# Replacements in a minibinder against beta-hydroxyacyl-ACP dehydratase

The target was beta-hydroxyacyl-ACP dehydratase from Bradymonadales.

Target sequence: MGEETFDLSSGGVEKVLRRLRRKPLLDAAAWPTGVAGVGSGERGAVEGLLPHRGSMLLVDELVGVDLERRLAVGRRLITEEHVGLDGHFPGDPVLPGVLLVEMMGQVGLCLYGLMLRAELPGEAAALQVRATKVLGAHFVREVRPGQRVDLVVQATRFDTMLGECVAQALVEGQVVGAMAGEVTVF

Starting binder sequence: SAFLDADIDELGFSGAAKIFVEMRGKNPAFRDFLFLMRDDEDVRKVVDLLQKGDKKKYESMSKKEKEKFKKTFKRLQKEYKKYLEEQ

The two are predicted to dock like this:
């Protein structure tokens, strides 16, 4: 069942997003737990994989990574102090959709960095992974302060030059957003 | 540069791979150039094999596949030279 495949070529992205926004890629019971081969604690794993800091570090922890399934799950608690919420919208805070895209993208960078590290032991530190396309994104439900977002990312393509992924943001097991993206190895 | 002058027939696959990996690791202009080439499937295959340094995989390739690999490597050299001239 972890063999659903996605065509991200031209003309395929919209169909993929319609499937992604409709239902989770897998049940939460099937999520990987733990991040083998990375520093202790889920926060240490994120800070060890991403250069982001301060208000731009939008992943609180990695719930788990499974490199064989090319899958990662991250998590973020949306607080009242979250970047952007004081202006979006005054008196009615709603997480901007572009920040959901950023959250999913950061989990994708974690996943792709770990996959690259596994493929190129000892060399991955010399290469940098950067998000280089948002192929598309759909927003399904508003996300508000107090909600915890689960960020599920599956790599659909990987080599030492380029990666593609699909991702979902979930609140209480329901899809609130979906995207497809590209990362590039620099 | 060593990449522009590299010849797989003279250096062997492993020699070309070492030059490629060093060039990618040390040269921001080369990395920027490779980014522009990222949608080219033939380039992606060449880059992946060179970066991994997988000599066994290269040697297992058919004659036709090796010809295509070498042609793409030469095209990459030509395109990089043009890129540098336009900077």
């Amino acid at each position: 069942m972890g063999e659903e495949t996605f065509d991200l070529s031209s003309g395929g992205v919209e169909k993929v997003l319609r499937r992604l926004r409709r239902k989770p890629l897998l049940d939460a019971a099937a999520w990987p737990t733990g991040v083998a081969g990375v520093g202790s604690g889920e926060r240490g794993a994120v800070e060890g994989l991403l250069p982001h800091r301060g208000s731009m570090l939008l992943v609180d922890e990695l719930v788990g990574v499974d490199l064989e399934r090319r899958l990662a799950v991250g998590r973020r608690l949306i607080t009242e102090e979250h970047v952007g919420l004081d202006g979006h919208f005054p008196g009615d805070p709603v997480l901007p959709g572009v920040l959901l895209v950023e959250m999913m993208g950061q989990v994708g960078l974690c996943l792709y960095g770990l996959m690259l590290r596994a493929e190129l032991p000892g060399e991955a530190a010399a290469l940098q992974v950067r998000a280089t396309k948002v192929l598309g994104a759909h927003f399904v439900r508003e996300v508000r302060p107090g909600q915890r977002v689960d960020l599920v990312v599956q790599a659909t393509r990987f080599d030492t030059m380029l990666g593609e992924c699909v991702a979902q943001a979930l609140v209480e097991g329901q899809v609130v957003g979906a995207m497809a993206g590209e990362v590039t190895v620099f | 540069s060593a990449f522009l002058d590299a010849d797989i027939d003279e250096l062997g696959f492993s020699g070309a791979a070492k030059i490629f990996v060093e060039m990618r690791g040390k040269n921001p202009a080369f990395r920027d150039f490779l980014f522009l080439m990222r949608d080219d499937e033939d380039v992606r295959k060449v880059v992946d094999l060179l970066q991994k340094g997988d000599k066994k995989k290269y040697e297992s390739m058919s004659k036709k596949e090796k010809e295509k690999f070498k042609k793409t490597f030469k095209r990459l050299q030509k395109e990089y030279k043009k890129y540098l001239e336009e900077q």

Every structure and every effect on binding described here was predicted by computation, and none was measured.

## Mutant 1: K52R

K52R left predicted affinity essentially unchanged. In binder helix 3, Lys52 had formed a salt bridge with target Glu119 and rested against it and Thr160. Arginine kept the bridge and lay against target Leu120 and Thr160, while binder Gln51 gained a hydrogen bond to target Glu123. Either positive side chain could pair with the acid, and the starting design remained the incumbent.

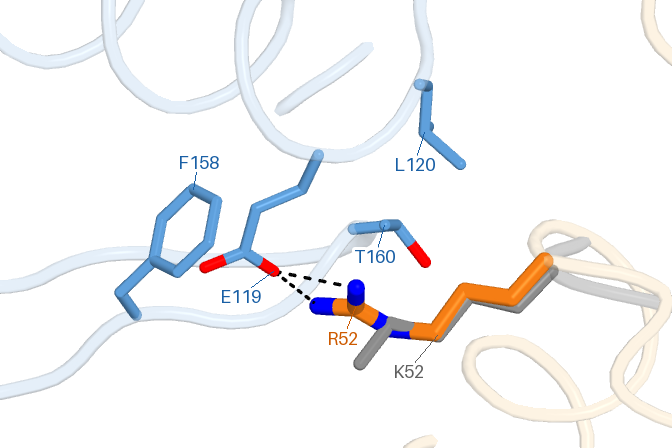
K52R with target Glu119, Leu120, Phe158 and Thr160, showing the old side chain in gray, the new one in orange and target residues in blue. In every panel, a dashed line is a polar contact in that particular model; the description keeps to bonds found in a majority of the models.

## Mutant 2: D5N

D5N was neither superior nor inferior by the score. The replacement removed a negative charge from a loop near the binder's N-terminus, where neither aspartate nor asparagine had a lasting contact with the target. It was not kept.

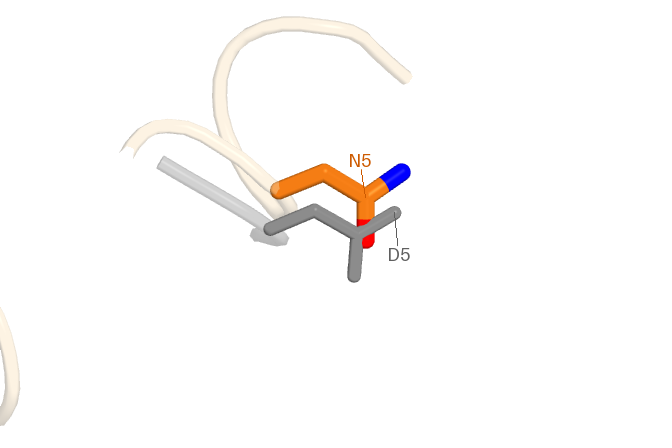
D5N, with no target residue near enough to draw.

## Mutant 3: Q51M

With Q51M, the modelled interface held about level. Methionine lay against target Leu120 and Thr160, as glutamine had from this position in helix 3, while binder Lys52 lost its contact with target Thr160. The more hydrophobic side chain had found no new partner, and Gln51 stayed.

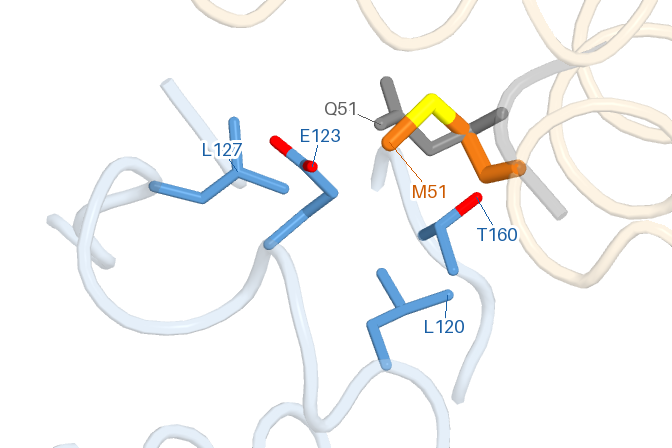
Q51M beside target Leu120, Glu123, Leu127 and Thr160.

## Mutant 4: D39Y

D39Y was predicted to stabilize the complex. Asp39, in the loop between binder helices 2 and 3, had formed a salt bridge with target Lys133 but also sat near the negative charge of target Glu182. Tyrosine hydrogen-bonded to both and packed against target Leu162 and Glu182. It probably helped by removing the repulsion while supplying a ring to cover nearby surface.

Elsewhere, binder Val21 and Leu34 came against target Ala124 and Met161, respectively, and binder Gln51 gained a hydrogen bond to the Ala124 backbone. This mutant became the incumbent.

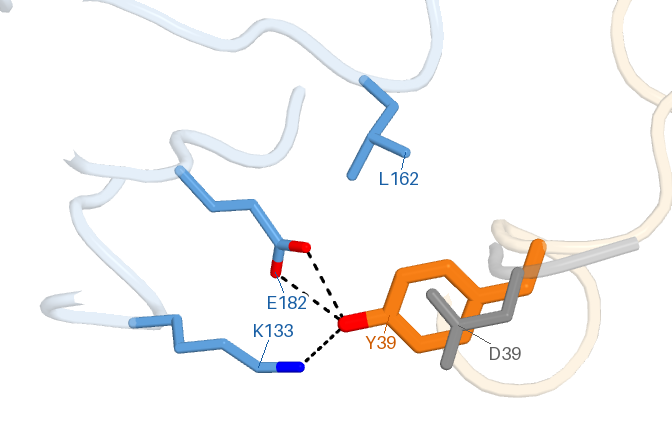
D39Y among target Lys133, Leu162 and Glu182.

## Mutant 5: Y39Q

Predicted affinity fell with Y39Q. Glutamine retained a hydrogen bond to target Glu182 but gave up the one to Lys133 and the packing against Leu162 and Glu182. The contacts from binder Val21 and Gln51 to target Ala124 also disappeared. Since glutamine is neutral too, tyrosine's advantage over it seemed to lie in its reach and aromatic surface. Tyr39 was retained.

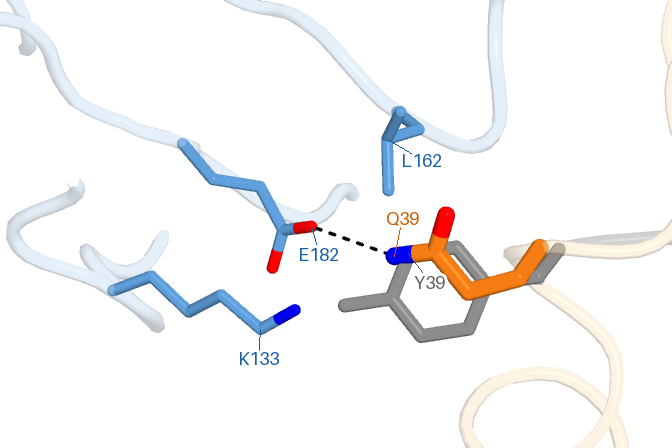
Y39Q with target Lys133, Leu162 and Glu182.

## Mutant 6: R38Y, E41W and R44H

Together, R38Y, E41W and R44H were far inferior by the score. In the incumbent, binder Arg38, Glu41 and Arg44 had formed salt bridges with target Glu182, Arg157 and Asp159, respectively, and both arginines had leaned on target Leu162. The mutant could not be placed reliably on the target, so its contacts were unknown. Lost charge pairing was a plausible cause, but no single replacement could be blamed. All were discarded.

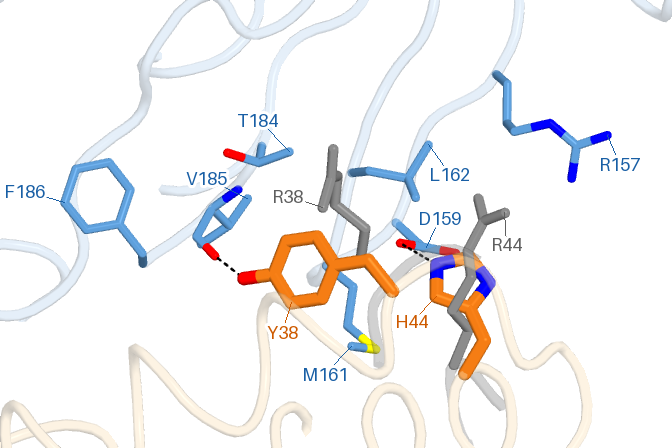
R38Y and R44H near target Arg157, Asp159, Met161, Leu162 and Thr184.

## Mutant 7: K52R

Made this time alongside Tyr39, K52R raised predicted affinity. Lysine and arginine each formed a salt bridge with target Glu119 and touched Leu120, so the contacts did not explain the gain. The same replacement had made little difference in the starting design, suggesting that its value depended on the rest of the binder. Arg52 joined Tyr39 in the incumbent.

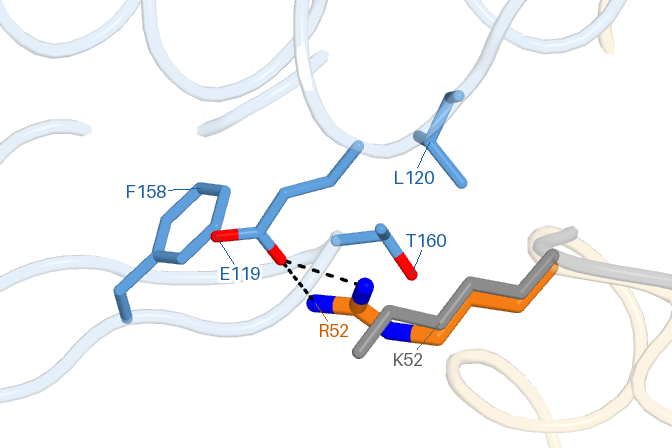
K52R beside target Glu119, Leu120, Phe158 and Thr160.

## Mutant 8: R24I

The modelled interface deteriorated sharply with R24I. From binder helix 1, Arg24 had lain against target Leu127 and hydrogen-bonded to the backbone of Thr160 and Val185. Isoleucine touched target Leu127 and Phe186, but its side chain cannot donate hydrogen bonds.

Binder Leu34 also reached Phe186, whereas binder Val21 and Gln51 lost hold of target Ala124, and binder Arg38 parted from target Thr184. The added hydrophobic contact apparently could not make up for the backbone anchoring, and Arg24 stayed.

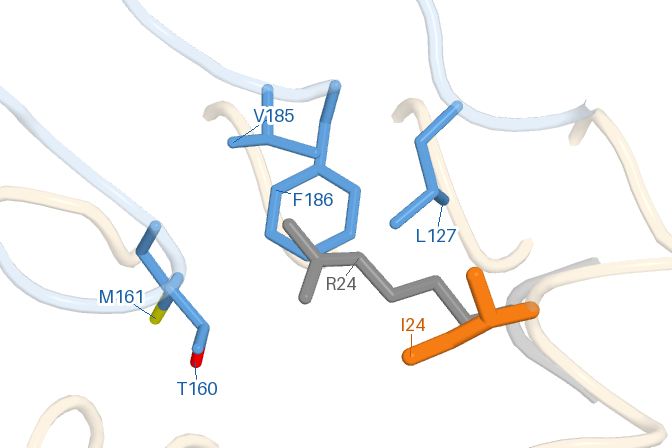
R24I with target Leu127, Thr160, Met161, Val185 and Phe186.

## Mutant 9: K26E, D48L and Q51M

The combination of K26E, D48L and Q51M was predicted to destabilize the complex. Asp48 in binder helix 3 had rested against target Asp159 and hydrogen-bonded to the backbone and side chain of Thr160, which leucine only grazed. Binder Met51 touched target Ala124, Leu127 and Thr160 but lacked glutamine's bond to the Ala124 backbone. Position 26 in helix 1 stayed out of the interface.

Although binder Arg38 gained a hydrogen bond to target Thr184, the polar losses at positions 48 and 51 may have outweighed it. Their effects could not be separated, and the incumbent stood.

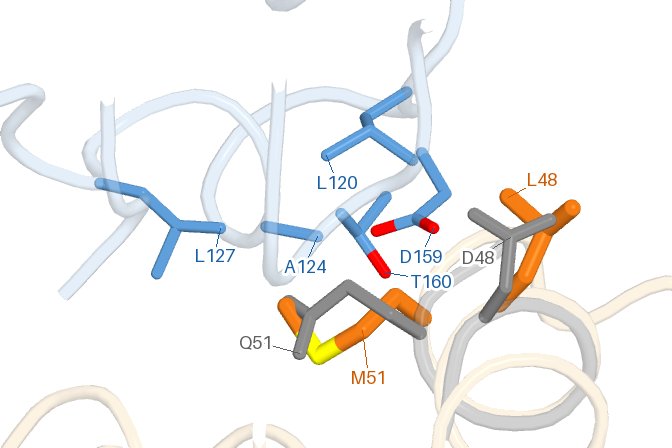
Q51M and D48L near target Leu120, Ala124, Leu127, Asp159 and Thr160.

## Mutant 10: R24K, R38Y and D48I

Predicted affinity fell steeply with R24K, R38Y and D48I. No dependable bound arrangement emerged. The replacements removed the binder side chains that had bonded to the target backbone, Arg24 and Asp48, along with Arg38, the partner of target Glu182. Disturbing anchors on helices 1, 2 and 3 at once probably cost too much, though each one's share was unknown. None was carried forward.

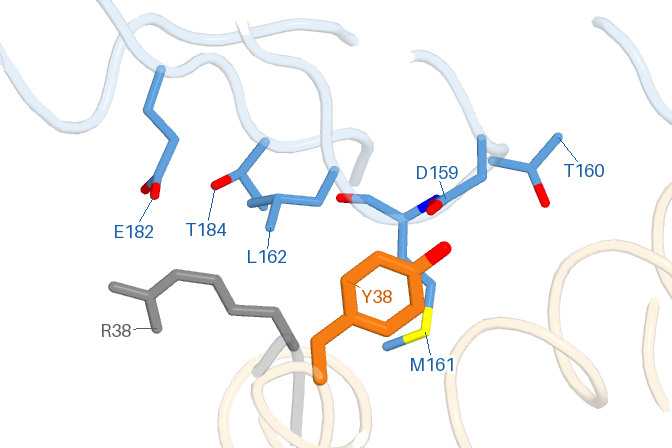
R38Y, with the mutant laid onto the earlier design's pose, near target residues including Leu162, Glu182 and Thr184.

## Mutant 11: F35W

F35W roughly tied with the incumbent by the score. Like phenylalanine, tryptophan at this position in helix 2 lay against target Thr184 and Phe186. Binder Arg38 traded its salt bridge with target Glu182 for a hydrogen bond to Thr184, and binder Arg52 came near the like charge of target Arg70. The larger ring appeared to fit without a net benefit, so Phe35 remained.

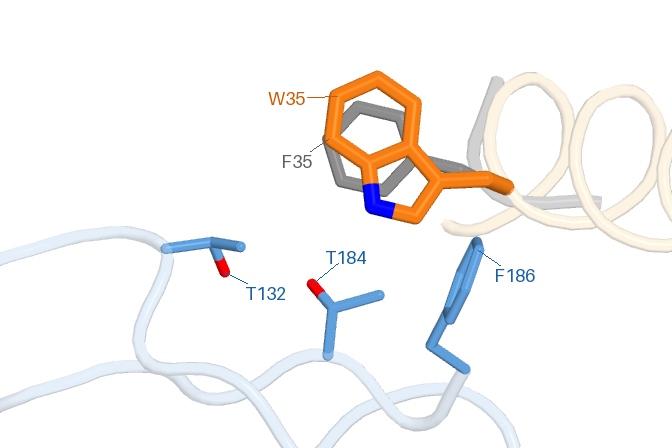
F35W beside target Thr132, Thr184 and Phe186.

## Mutant 12: G53Q

G53Q made no appreciable difference to predicted affinity. Gly53, in the loop after binder helix 3, had no persistent target contact, and glutamine merely brushed target Pro121 and Ala124. So light a touch seemed to add little, and the replacement was dropped.

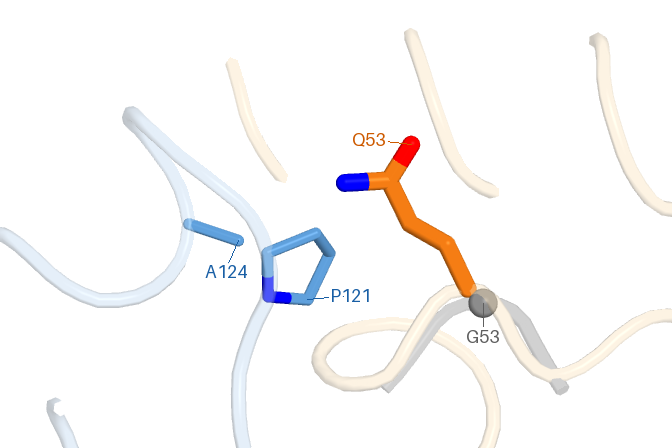
G53Q near target Pro121 and Ala124.

## Mutant 13: A2P, F30M and R31K

The modelled interface improved with A2P, F30M and R31K. Neither position 2 in the binder's N-terminal loop nor position 30 in helix 2 engaged the target steadily, before or after. Binder Arg31 had packed against target Phe186, which lysine scarcely reached. These contacts did not account for the improvement, although an effect on the binder's own conformation was possible. All three replacements entered the incumbent.

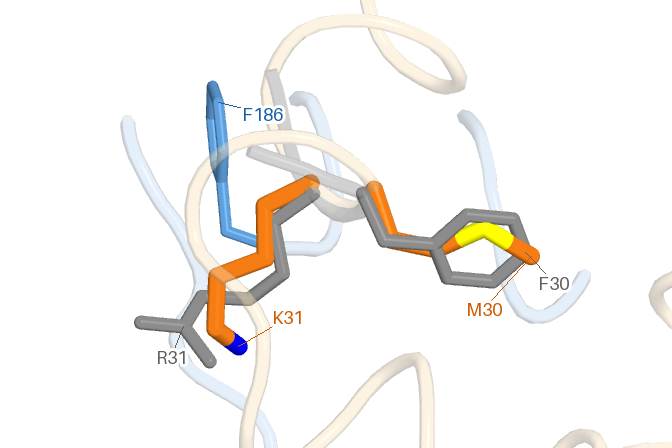
R31K and F30M with target Phe186.

## Mutant 14: D32L, K71R and L76I

D32L, K71R and L76I together were predicted neither to stabilize nor to destabilize the complex. Position 32 lay in binder helix 2 and the others in helix 5, and none of the old or new side chains held a contact with the target. The incumbent was unchanged.

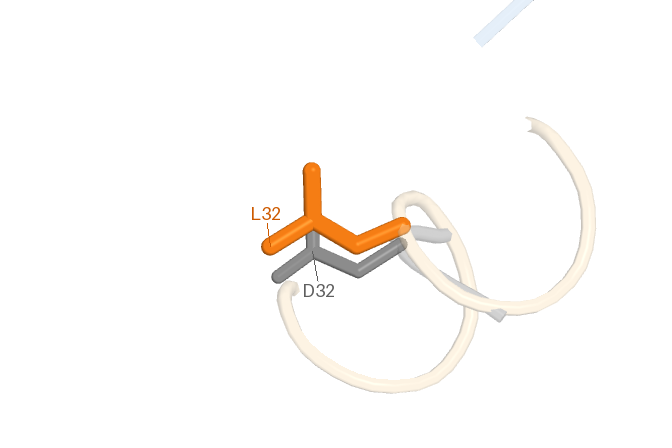
D32L, with no target residue within drawing range.

## Mutant 15: I19V, K31R and Q51M

The mutant carrying I19V, K31R and Q51M was inferior by the score. Binder Arg31 regained its packing against target Phe186, while position 19 in helix 1 remained outside the interface. Binder Met51 touched target Ala124, Leu127 and Thr160 but forfeited the hydrogen bond to the Ala124 backbone.

That bond had been absent from the starting design, where Q51M was neutral, so its loss might have mattered here. The other replacements could also have contributed, and the set was rejected.

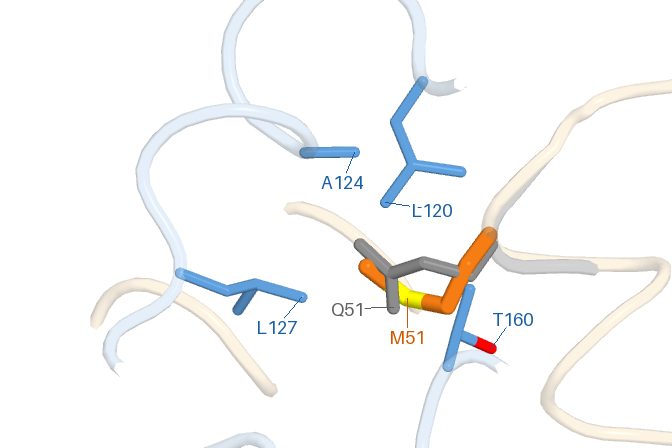
Q51M among target Leu120, Ala124, Leu127 and Thr160.

## Mutant 16: M30F

The reversion M30F lowered predicted affinity. Neither side chain had a stable target contact, yet with phenylalanine, binder Val21 no longer touched target Ala124 and binder Gln51 lost its bond to that residue's backbone. This isolated a contribution from Met30, which perhaps acted indirectly by influencing how the binder's helices sat together. Met30 was kept.

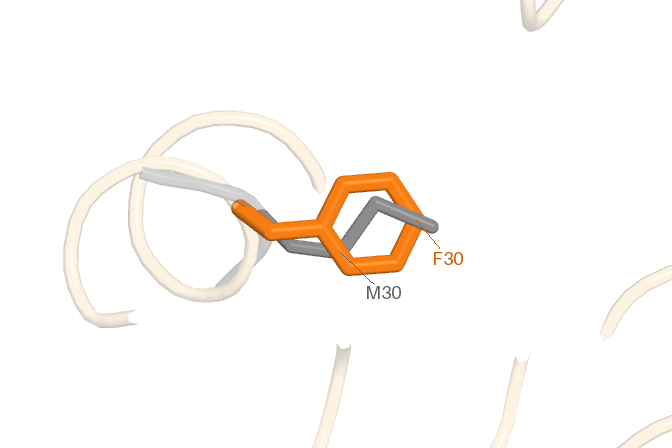
M30F, with no target residue close enough to appear.

## Mutant 17: G53Q

On the newer incumbent, G53Q again left the modelled interface about as it was. Glutamine skimmed target Pro121 and Ala124, where glycine had made no regular contact. This loop position seemed to offer little in either background, and Gly53 stayed.

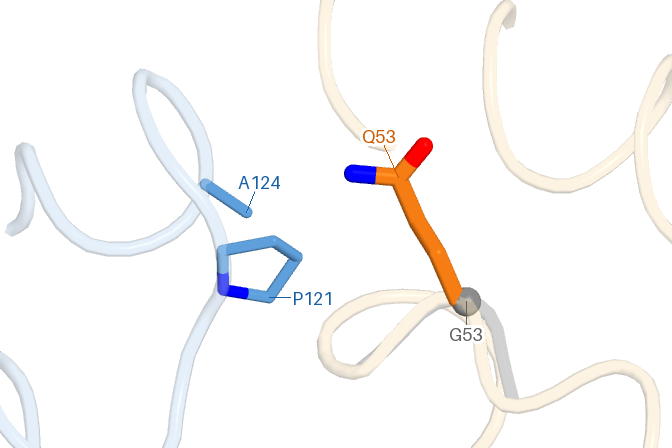
G53Q alongside target Pro121 and Ala124.

## Mutant 18: R24Y, M37R and D48A

R24Y, M37R and D48A were jointly predicted to destabilize the complex severely. Binder Tyr24 kept the hydrogen bond to the target's Val185 backbone but lost arginine's contacts with Thr160 and Leu127. Binder Ala48 hardly reached Thr160 and could not reproduce aspartate's hydrogen bonds. In helix 2, Arg37 lost methionine's faint contact with target Met161.

Binder Leu34 also separated from Met161, as did binder Val21 and Gln51 from target Ala124. A loosened hold on the Thr160 loop was a likely explanation, though the replacements were not tested singly. The incumbent stood.

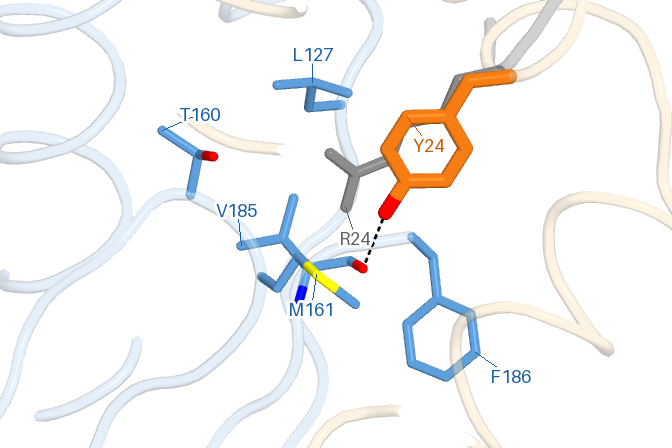
R24Y with target Leu127, Thr160, Met161, Val185 and Phe186.

## The final design: A2P, F30M, R31K, D39Y and K52R

Mutant 13 was the best design overall. It was far superior to the starting binder by the score, and its interface was predicted with confidence.

Final binder sequence: SPFLDADIDELGFSGAAKIFVEMRGKNPAMKDFLFLMRYDEDVRKVVDLLQRGDKKKYESMSKKEKEKFKKTFKRLQKEYKKYLEEQ

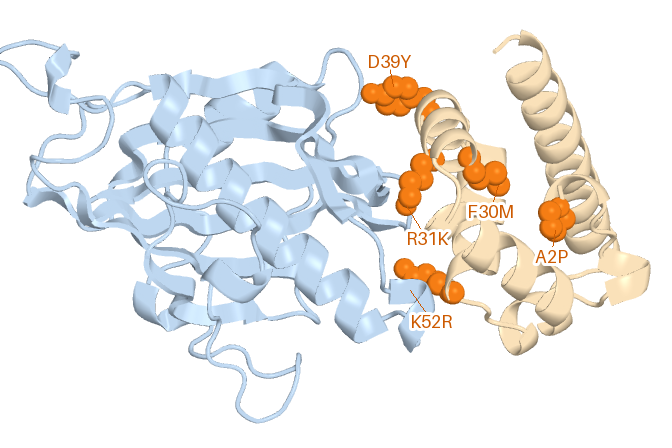
The whole final complex, with the target in pale blue, the binder in pale orange and side chains that differ from the start as orange spheres.

## What this target wants from a binder

The predictions favored side chains able to hydrogen-bond to the target's backbone: binder Arg24 to Thr160 and Val185, Asp48 to Thr160, and Gln51 to Ala124. The evidence was most direct for Arg24, since losses involving the other two came only in combinations. At binder position 39, tyrosine was preferred to aspartate or glutamine, probably because it could link target Lys133 and Glu182 while covering Leu162.

The favored model also matched charges, pairing binder Arg38, Glu41, Arg44 and Arg52 with target Glu182, Arg157, Asp159 and Glu119, respectively. Hydrophobic binder residues Leu34, Val43 and Val47 gathered around target Met161, and binder Val21 met target Ala124. Either phenylalanine or tryptophan at position 35 served against target Thr184 and Phe186. Away from direct contact, methionine was favored over phenylalanine at binder position 30.

The predictions argued against trading the backbone-binding side chains for hydrophobic ones, removing several salt bridges together, or placing an acid at position 39 beside target Glu182. Extra bulk at binder positions 35 and 53 brought no predicted gain.